# Reading an antibody interface with a bacterial retroviral aspartyl protease

Target sequence: MGTFHVKFTIRNPANPERSLHLEGLVDSGAHFTQVPMTLLEQIGLIPFGTRRVQYADGTVISKPVASAEIQIGDEVTPTVILCGGPSDLILLGAFTLEGLNLGVDPVRKTLVPLIAPQA

Starting antibody Fv: VH: QVQLVQSGGGVVQPRRSLRLSCAASGFTFSDNYMHWVRQAPGKGLEWVAVILRSGGNAYYADSVKGRFTVSRDNSKNTLYLQMNSLRAEDTSVYYCARVEPLPTDNGDSTYALGTWGQGTLVTVSS VL: QPVLTQPPSASGSPGQRVTISCSGSSSSIGIPPVNWYQQLPGTAPKLLIYSDNKRPSGVPDRFSGSKSGTSASLAISGLQSEDEAVYYCAALDFSRAGAPVFGGGTKLTVL

Co-folded model of the target and the binder:
């Protein structure tokens, strides 16, 4: 299982001019997209609550969460973002990729269109 | 005991300036987003501004953008609203309010305006 | 900007149940959490209900909130004279970075 980086845009839905172009790590173990709080604050994103998350060592912590718009290529989705600390990685999580209709090709280390069955 | 105590209101003429203060106690002020909300006489609540924890970023309602500046001094546990170029329609009671995390299911939380100052009347009159 | 619509007034007699509605859209009421604030005459607003239906510590259980579709409701049972106040619904406006948006308020009169 390979990891790789992908470029994406994160936007403040209230002010689309407030956006950042970031590079995030795609890792099959991450459910939520995570971005350091200082970057989110630069584009005016305000947390609306917290979520409990569990790390591989069994540690459970509460992290602030914000609502943002993520764009990769032509695809755009609203998504919940974990607000990370200053040393936390920028992660693209599975919930966000599924909202963008994107899947992971771990051999080629790239994103591919996701064609989901509906019936 | 969590408190927000406001001061600085009064009667001012149009196009003049006024600064409001909101003194915090009973919590770690620097950990909290702070809001200003106003209420014109006989009218409803209107959001005015929010300031982030460090004080470097602030966001404003369109009605006050460019005229009002929110700031904070975390060493003095005090929130400020500088109101410039005042207009008659700015006449209101101004409230400061603290964002609080409140528990929901499974140890998660949601944010709400849980602590409010007592309000400060600003009257803009010729 | 989104609008939360409340009736301007409501009334009830002591001991009765009254409901106050708050209408919006999927983006204002449907998905974001809805809070309710009570403002007694001459005082600051007080958080009464959060996250659609939860009560902060110290709020009596005769106050309850609910949400269905794009409409939220505050119910007050066992109405008391001290419940005479203005009640505001509020939601996060995600199109404005989560800034709070308030309804117009409902003045409750206890007859």
């Amino acid at each position: 299982m390979g990891t790789f980086h992908v470029k994406f845009t994160i936007r403040n839905p209230a002010n689309p001019e407030r956006s950042l172009h970031l590079e995030g790590l795609v890792d099959s173990g991450a459910h939520f997209t995570q971005v350091p709080m200082t970057l989110l604050e630069q584009i005016g994103l305000i947390p609306f609550g917290t979520r409990r998350v569990q790390y591989a060592d069994g540690t459970v912590i509460s992290k602030p969460v914000a609502s943002a718009e993520i764009q990769i290529g032509d695809e755009v989705t609203p998504t919940v973002i974990l607000c990370g600390g200053p040393s936390d990685l920028i992660l693209l999580g599975a919930f966000t990729l599924e909202g963008l209709n994107l899947g992971v090709d771990p051999v080629r280390k790239t994103l591919v269109p996701l064609i989901a069955p509906q019936a | 005991q969590v408190q927000l105590v406001q001061s600085g209101g009064g009667v001012v003429q149009p196009r003049r300036s006024l600064r409001l203060s909101c003194a915090a106690s009973g919590f770690t002020f620097s950990d909290n987003y702070m809001h200003w909300v106003r209420q014109a006489p006989g009218k409803g609540l209107e959001w005015v501004a929010v300031i982030l924890r460090s004080g470097g970023n602030a966001y404003y309602a369109d009605s006050v953008k460019g005229r009002f500046t929110v700031s904070r001094d975390n060493s003095k546990n005090t929130l400020y609203l500088q109101m410039n170029s005042l207009r008659a329609e700015d006449t209101s009671v101004y409230y400061c309010a603290r964002v609080e995390p409140l528990p929901t299911d499974n140890g998660d939380s949601t944010y709400a305006l849980g602590t409010w100052g007592q309000g400060t009347l600003v009257t803009v009159s010729s | 900007q989104p609008v939360l619509t409340q009736p301007p007034s409501a009334s009830g007699s002591p001991g009765q149940r009254v409901t106050i509605s708050c209408s919006g859209s999927s983006s204002s009421i449907g998905i974001p959490p809805v809070n309710w604030y009570q403002q007694l005459p001459g005082t600051a607003p007080k958080l009464l209900i959060y996250s659609d239906n939860k009560r902060p510590s110290g709020v009596p259980d005769r106050f309850s909130g609910s949400k269905s579709g794009t409409s939220a409701s505050l119910a007050i049972s066992g109405l008391q004279s001290e419940d005479e106040a203005v009640y505001y619904c509020a939601a996060l406006d995600f199109s404005r970075a989560g800034a709070p948006v308030f309804g117009g308020g409902t003045k409750l009169t206890v007859l």

The site on this protease runs from a helix (E41 to I43), through a largely nonpolar loop (G44 to P47), into a strand (F48 to R52). N12 to A14, R18 and S67 lie nearby.

Binder residues carry H: or L: for the heavy or light chain, target residues have no prefix, and numbering is sequential along each chain. All structures and binding effects here are computed, not measured. Each variant is made from the best design so far, called the parent sequence.

## 1. H:Y59->E/H:S109->L/L:A97->T

Against the parent sequence, this variant is predicted to lose heavily on binding. In the parent, H:Y59 rests against R18 and hydrogen-bonds to the E41 and G44 backbone, while H:S109 bonds with T50. The variant cannot be placed reliably, perhaps because it removes both hydroxyl-bearing side chains.

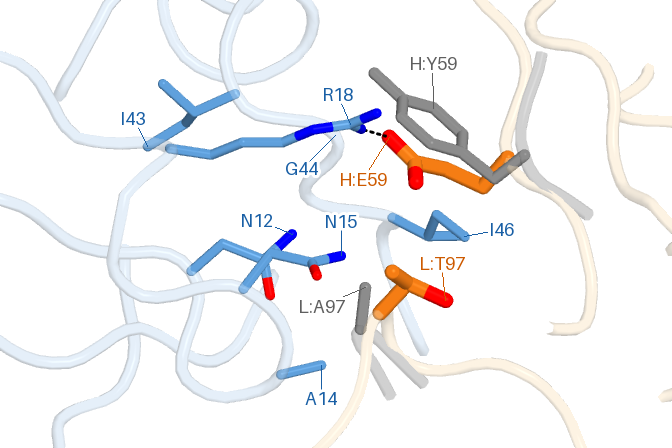
H:Y59->E and L:A97->T near R18, G44 and I46, with old side chains gray, new ones orange and target residues blue. The close-ups each come from a single predicted structure, whose polar contacts are dashed; a bond that most other predictions lack is treated as absent in the text.

## 2. H:Y33->V/H:G107->D/L:S95->F

These substitutions are expected to leave the antibody binding about as tightly. H:D107 meets R52, and L:F95 spreads over P13, A14, L45 and S67. Losing the H:Y33 ring against P47, along with some hydrogen bonds to the strand, may offset those gains. The parent stays.

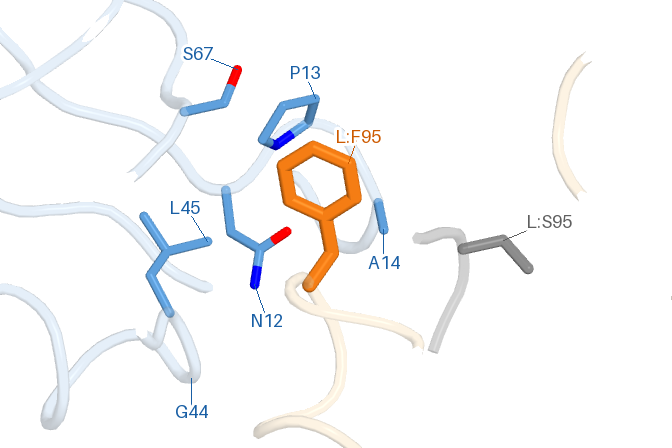
L:S95->F near P13, A14 and L45, with the old binder laid onto the new pose.

## 3. H:G107->S/L:S95->I

The prediction is that this pair weakens binding. H:S107 gains a hydrogen bond to R52, and H:D108 a salt bridge to R51. However, L:I95 lacks serine's backbone bond with A14, and H:V50 leaves I46. These losses may outweigh the new polar contacts.

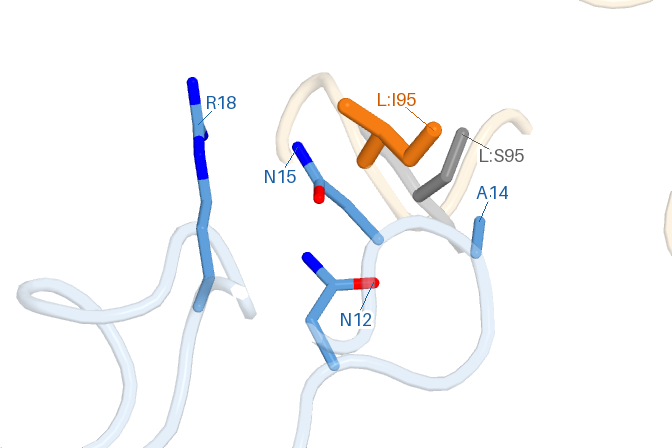
L:S95->I near N12 and A14, with the old binder laid onto the new pose.

## 4. H:N57->S/H:T104->I/L:I29->F

What these substitutions do in the model is boost binding, and they are carried forward. The contacts do not clearly explain why. H:S57 gives up asparagine's bond to the E41 backbone, H:I104 only grazes R51, and L:F29 makes no lasting contact. A new backbone hydrogen bond from H:S109 to R51 may help.

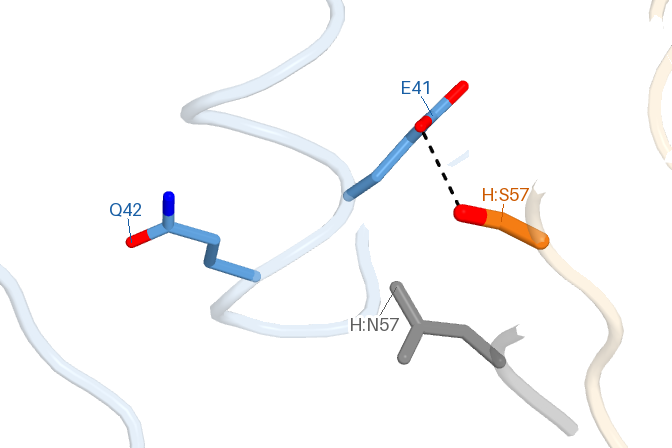
H:N57->S beside E41 and Q42.

## 5. L:S95->D/L:R96->H

Relative to the parent sequence, this variant does essentially nothing to predicted binding and is not kept. Both positions merely brush A14 before and after, which may be why a shift toward negative charge matters so little.

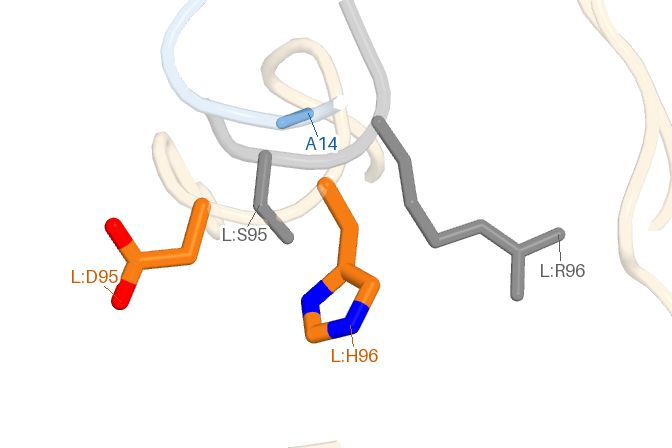
L:S95->D and L:R96->H beside A14.

## 6. H:D108->N/H:Y111->D/L:L92->N

The computed binding outlook is strongly negative, and no dependable pose emerges. In the parent, H:Y111 lies along P47 to T50, L:L92 touches F48, and H:D108 engages R51 and R52. Small polar replacements probably suit the surface around F48 poorly, though the three effects cannot be separated.

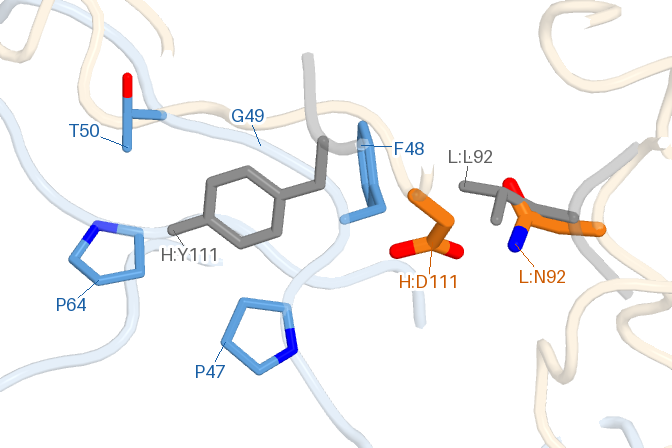
H:Y111->D and L:L92->N near P47 to T50, with the variant laid onto the parent's pose.

## 7. L:F94->M/L:G98->D

Against the parent sequence, this pair is predicted to tie. Methionine, flexible and nonpolar, preserves phenylalanine's contact with F48 and also reaches S67, so it seems an adequate stand-in. L:D98 only skims G44 and I46. The parent is retained.

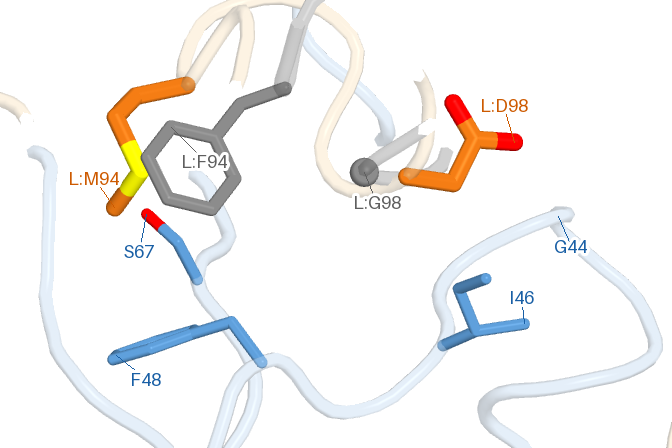
L:F94->M and L:G98->D among G44, I46, F48 and S67.

## 8. H:D108->G/H:T110->S/L:F29->L

This variant is expected to bind far less tightly. H:D108 lies against R51 and hydrogen-bonds to the R52 backbone, whereas glycine does neither and may loosen the loop. Contacts at the other two positions are unchanged, making the missing aspartate the leading suspect.

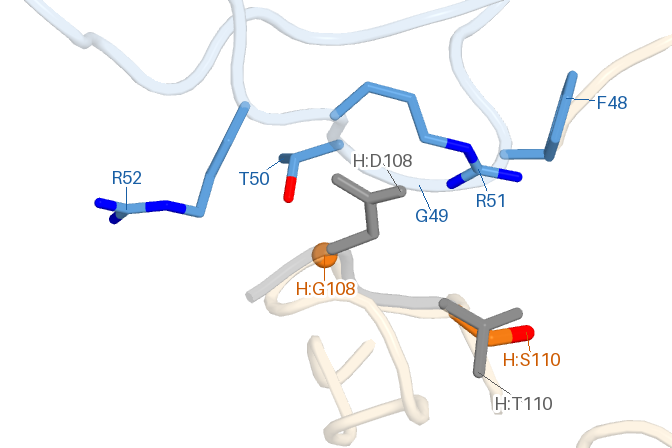
H:D108->G and H:T110->S along F48 to R52.

## 9. H:G107->R/L:F29->L

The model suggests that this pair weakens binding greatly, and it finds no trustworthy pose. In the parent, H:G107 sits just within reach of R52, and L:F29 has no stable partner. Arginine could repel R52 or strain a loop shape that glycine allows.

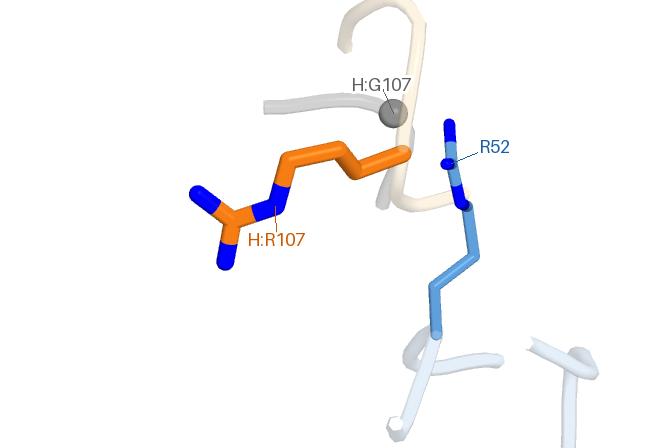
H:G107->R beside R52.

## 10. H:Y33->N/H:L52->H/L:F29->Y

The modelled effect of these substitutions is to reduce binding. The more polar H:N33 and H:H52 largely surrender the packing their predecessors make on P47 and on E41 and I46, respectively. L:Y29 newly reaches P13, S67 and P78, apparently without making up the difference.

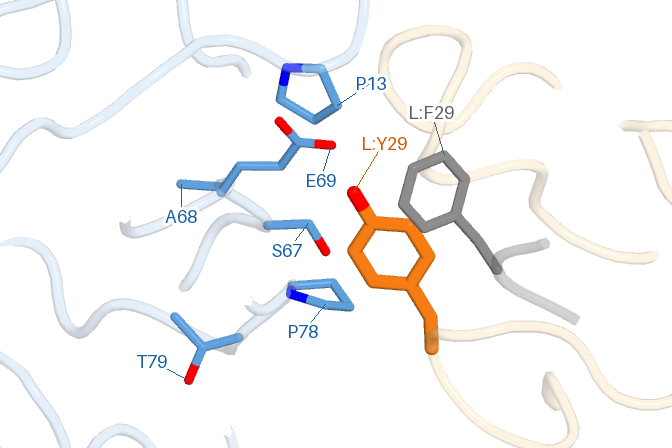
L:F29->Y near P13, S67 and P78.

## 11. L:L92->T/L:F94->Q/L:A99->V

Relative to the parent sequence, this variant improves predicted binding and takes its place. The contacts offer little explanation: L:T92 and L:Q94 both lose packing against F48 in this model, and L:V99 makes only glancing contact with I46.

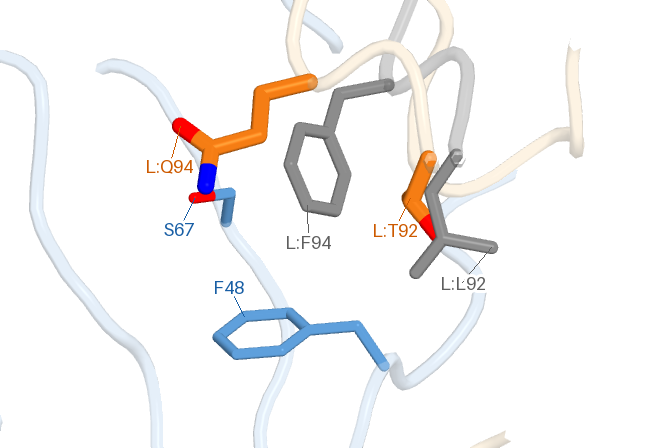
L:F94->Q and L:L92->T near F48 and S67.

## 12. H:G107->L/H:Y111->R/L:V99->I

The predicted outlook for binding is very poor, with no reliable placement on the target. The parent's H:Y111 covers P47 to T50 and pairs its backbone with F48. Flexible, charged arginine plausibly cannot replace that flat ring, though added bulk at H:107 may also hurt.

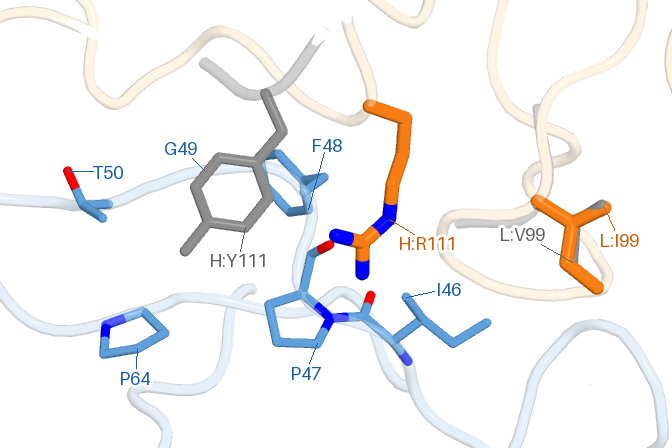
H:Y111->R and L:V99->I near I46 to T50, with the variant laid onto the parent's pose.

## 13. H:Y33->L/H:L52->F

Against the parent sequence, this pair wins on predicted binding and is carried forward. Where H:L52 meets only E41, the larger phenylalanine also covers L45 and I46. H:V50 regains I46, and H:Y59 adds a bond to the Q42 backbone. Better filling of this nonpolar patch may outweigh the lighter touch of H:L33 on P47, but neither substitution is tested alone.

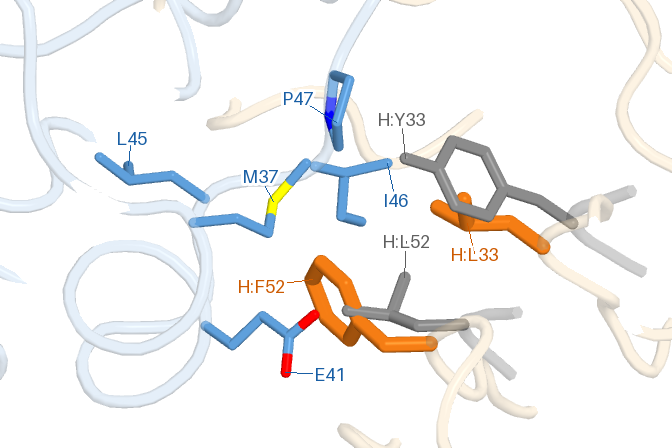
H:L52->F and H:Y33->L near E41, L45, I46 and P47.

## 14. H:G107->L/H:S109->Y

These substitutions are expected to leave binding much weaker. H:L107 gains contacts with R52 and S62, but H:Y109 loses serine's side-chain hydrogen bonds to T50. H:D108 also releases R51 and R52, and H:Y111 loses its backbone bond with F48. The bulkier residues appear to disturb the loop's fit along the strand.

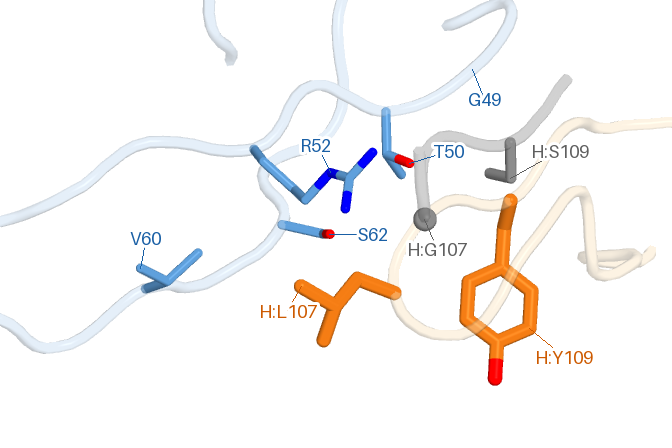
H:S109->Y and H:G107->L near T50, R52 and S62.

## 15. H:G107->E/L:V99->I

The prediction is that this pair weakens binding. H:E107 forms a salt bridge with R52, which glycine scarcely reaches, while L:I99 grazes I46 as valine does. These contacts do not account for the decline. Giving up glycine's backbone freedom might cost more than the charge pair returns.

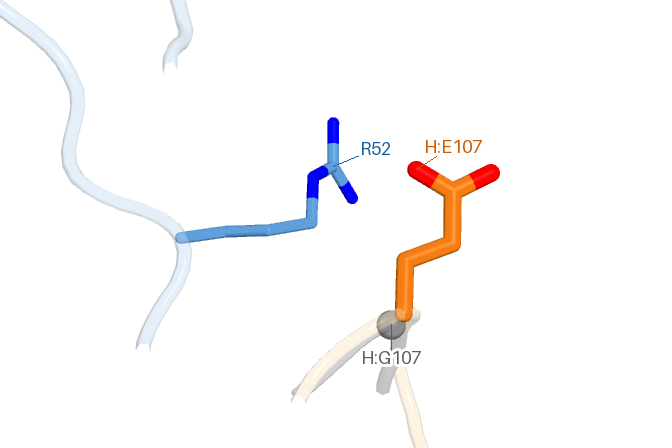
H:G107->E beside R52.

## 16. H:D108->N/L:Q94->S/L:G98->R

What this variant does is sharply reduce computed binding, leaving no credible pose. In the parent, H:D108 holds R51 and R52, L:Q94 now rests on F48 and S67, and L:G98 lies near I46. Removing a negative charge beside the arginines or crowding I46 could each be responsible.

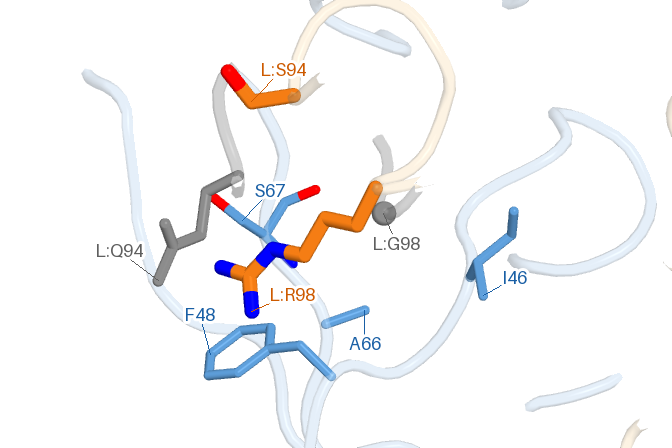
L:G98->R and L:Q94->S near I46, F48 and S67, with the variant laid onto the parent's pose.

## What this target wants

The best design is variant 13, predicted to bind far better than the start. It carries H:Y33->L/H:L52->F/H:N57->S/H:T104->I and L:I29->F/L:L92->T/L:F94->Q/L:A99->V.

Final sequence: VH: QVQLVQSGGGVVQPRRSLRLSCAASGFTFSDNLMHWVRQAPGKGLEWVAVIFRSGGSAYYADSVKGRFTVSRDNSKNTLYLQMNSLRAEDTSVYYCARVEPLPIDNGDSTYALGTWGQGTLVTVSS VL: QPVLTQPPSASGSPGQRVTISCSGSSSSFGIPPVNWYQQLPGTAPKLLIYSDNKRPSGVPDRFSGSKSGTSASLAISGLQSEDEAVYYCAATDQSRAGVPVFGGGTKLTVL

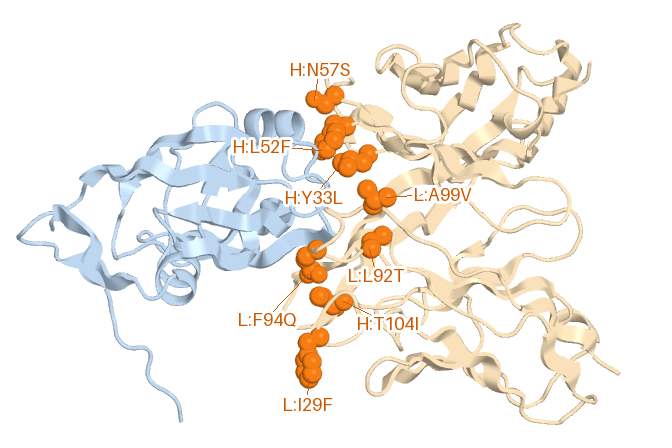
The final complex, with the target pale blue, the binder pale orange and side chains that differ from the start as orange spheres.

The predictions favor a heavy-chain CDR3 loop fitted closely to the target strand: aspartate at H:108 beside R51 and R52, a small hydrogen-bonding serine at H:109 against T50, and tyrosine at H:111 across P47 to T50. Every variant that alters one of these fares much worse, although always alongside other substitutions.

At the helix and adjoining loop, they favor nonpolar H:V50 and aromatic H:F52 against I46, with H:Y59 hydrogen-bonding to the target backbone. The light chain contributes L:Q94 against F48 and S67, a position that tolerates several side chains, and a backbone bond from L:A97 to I46.

The predictions argue against charged replacements for H:Y59 or H:Y111, polar replacements at H:33 and H:52 together, and bulk at H:109. Glycine remains the safest choice at H:107, where no variant with a replacement improves predicted binding, even when it adds a contact with R52.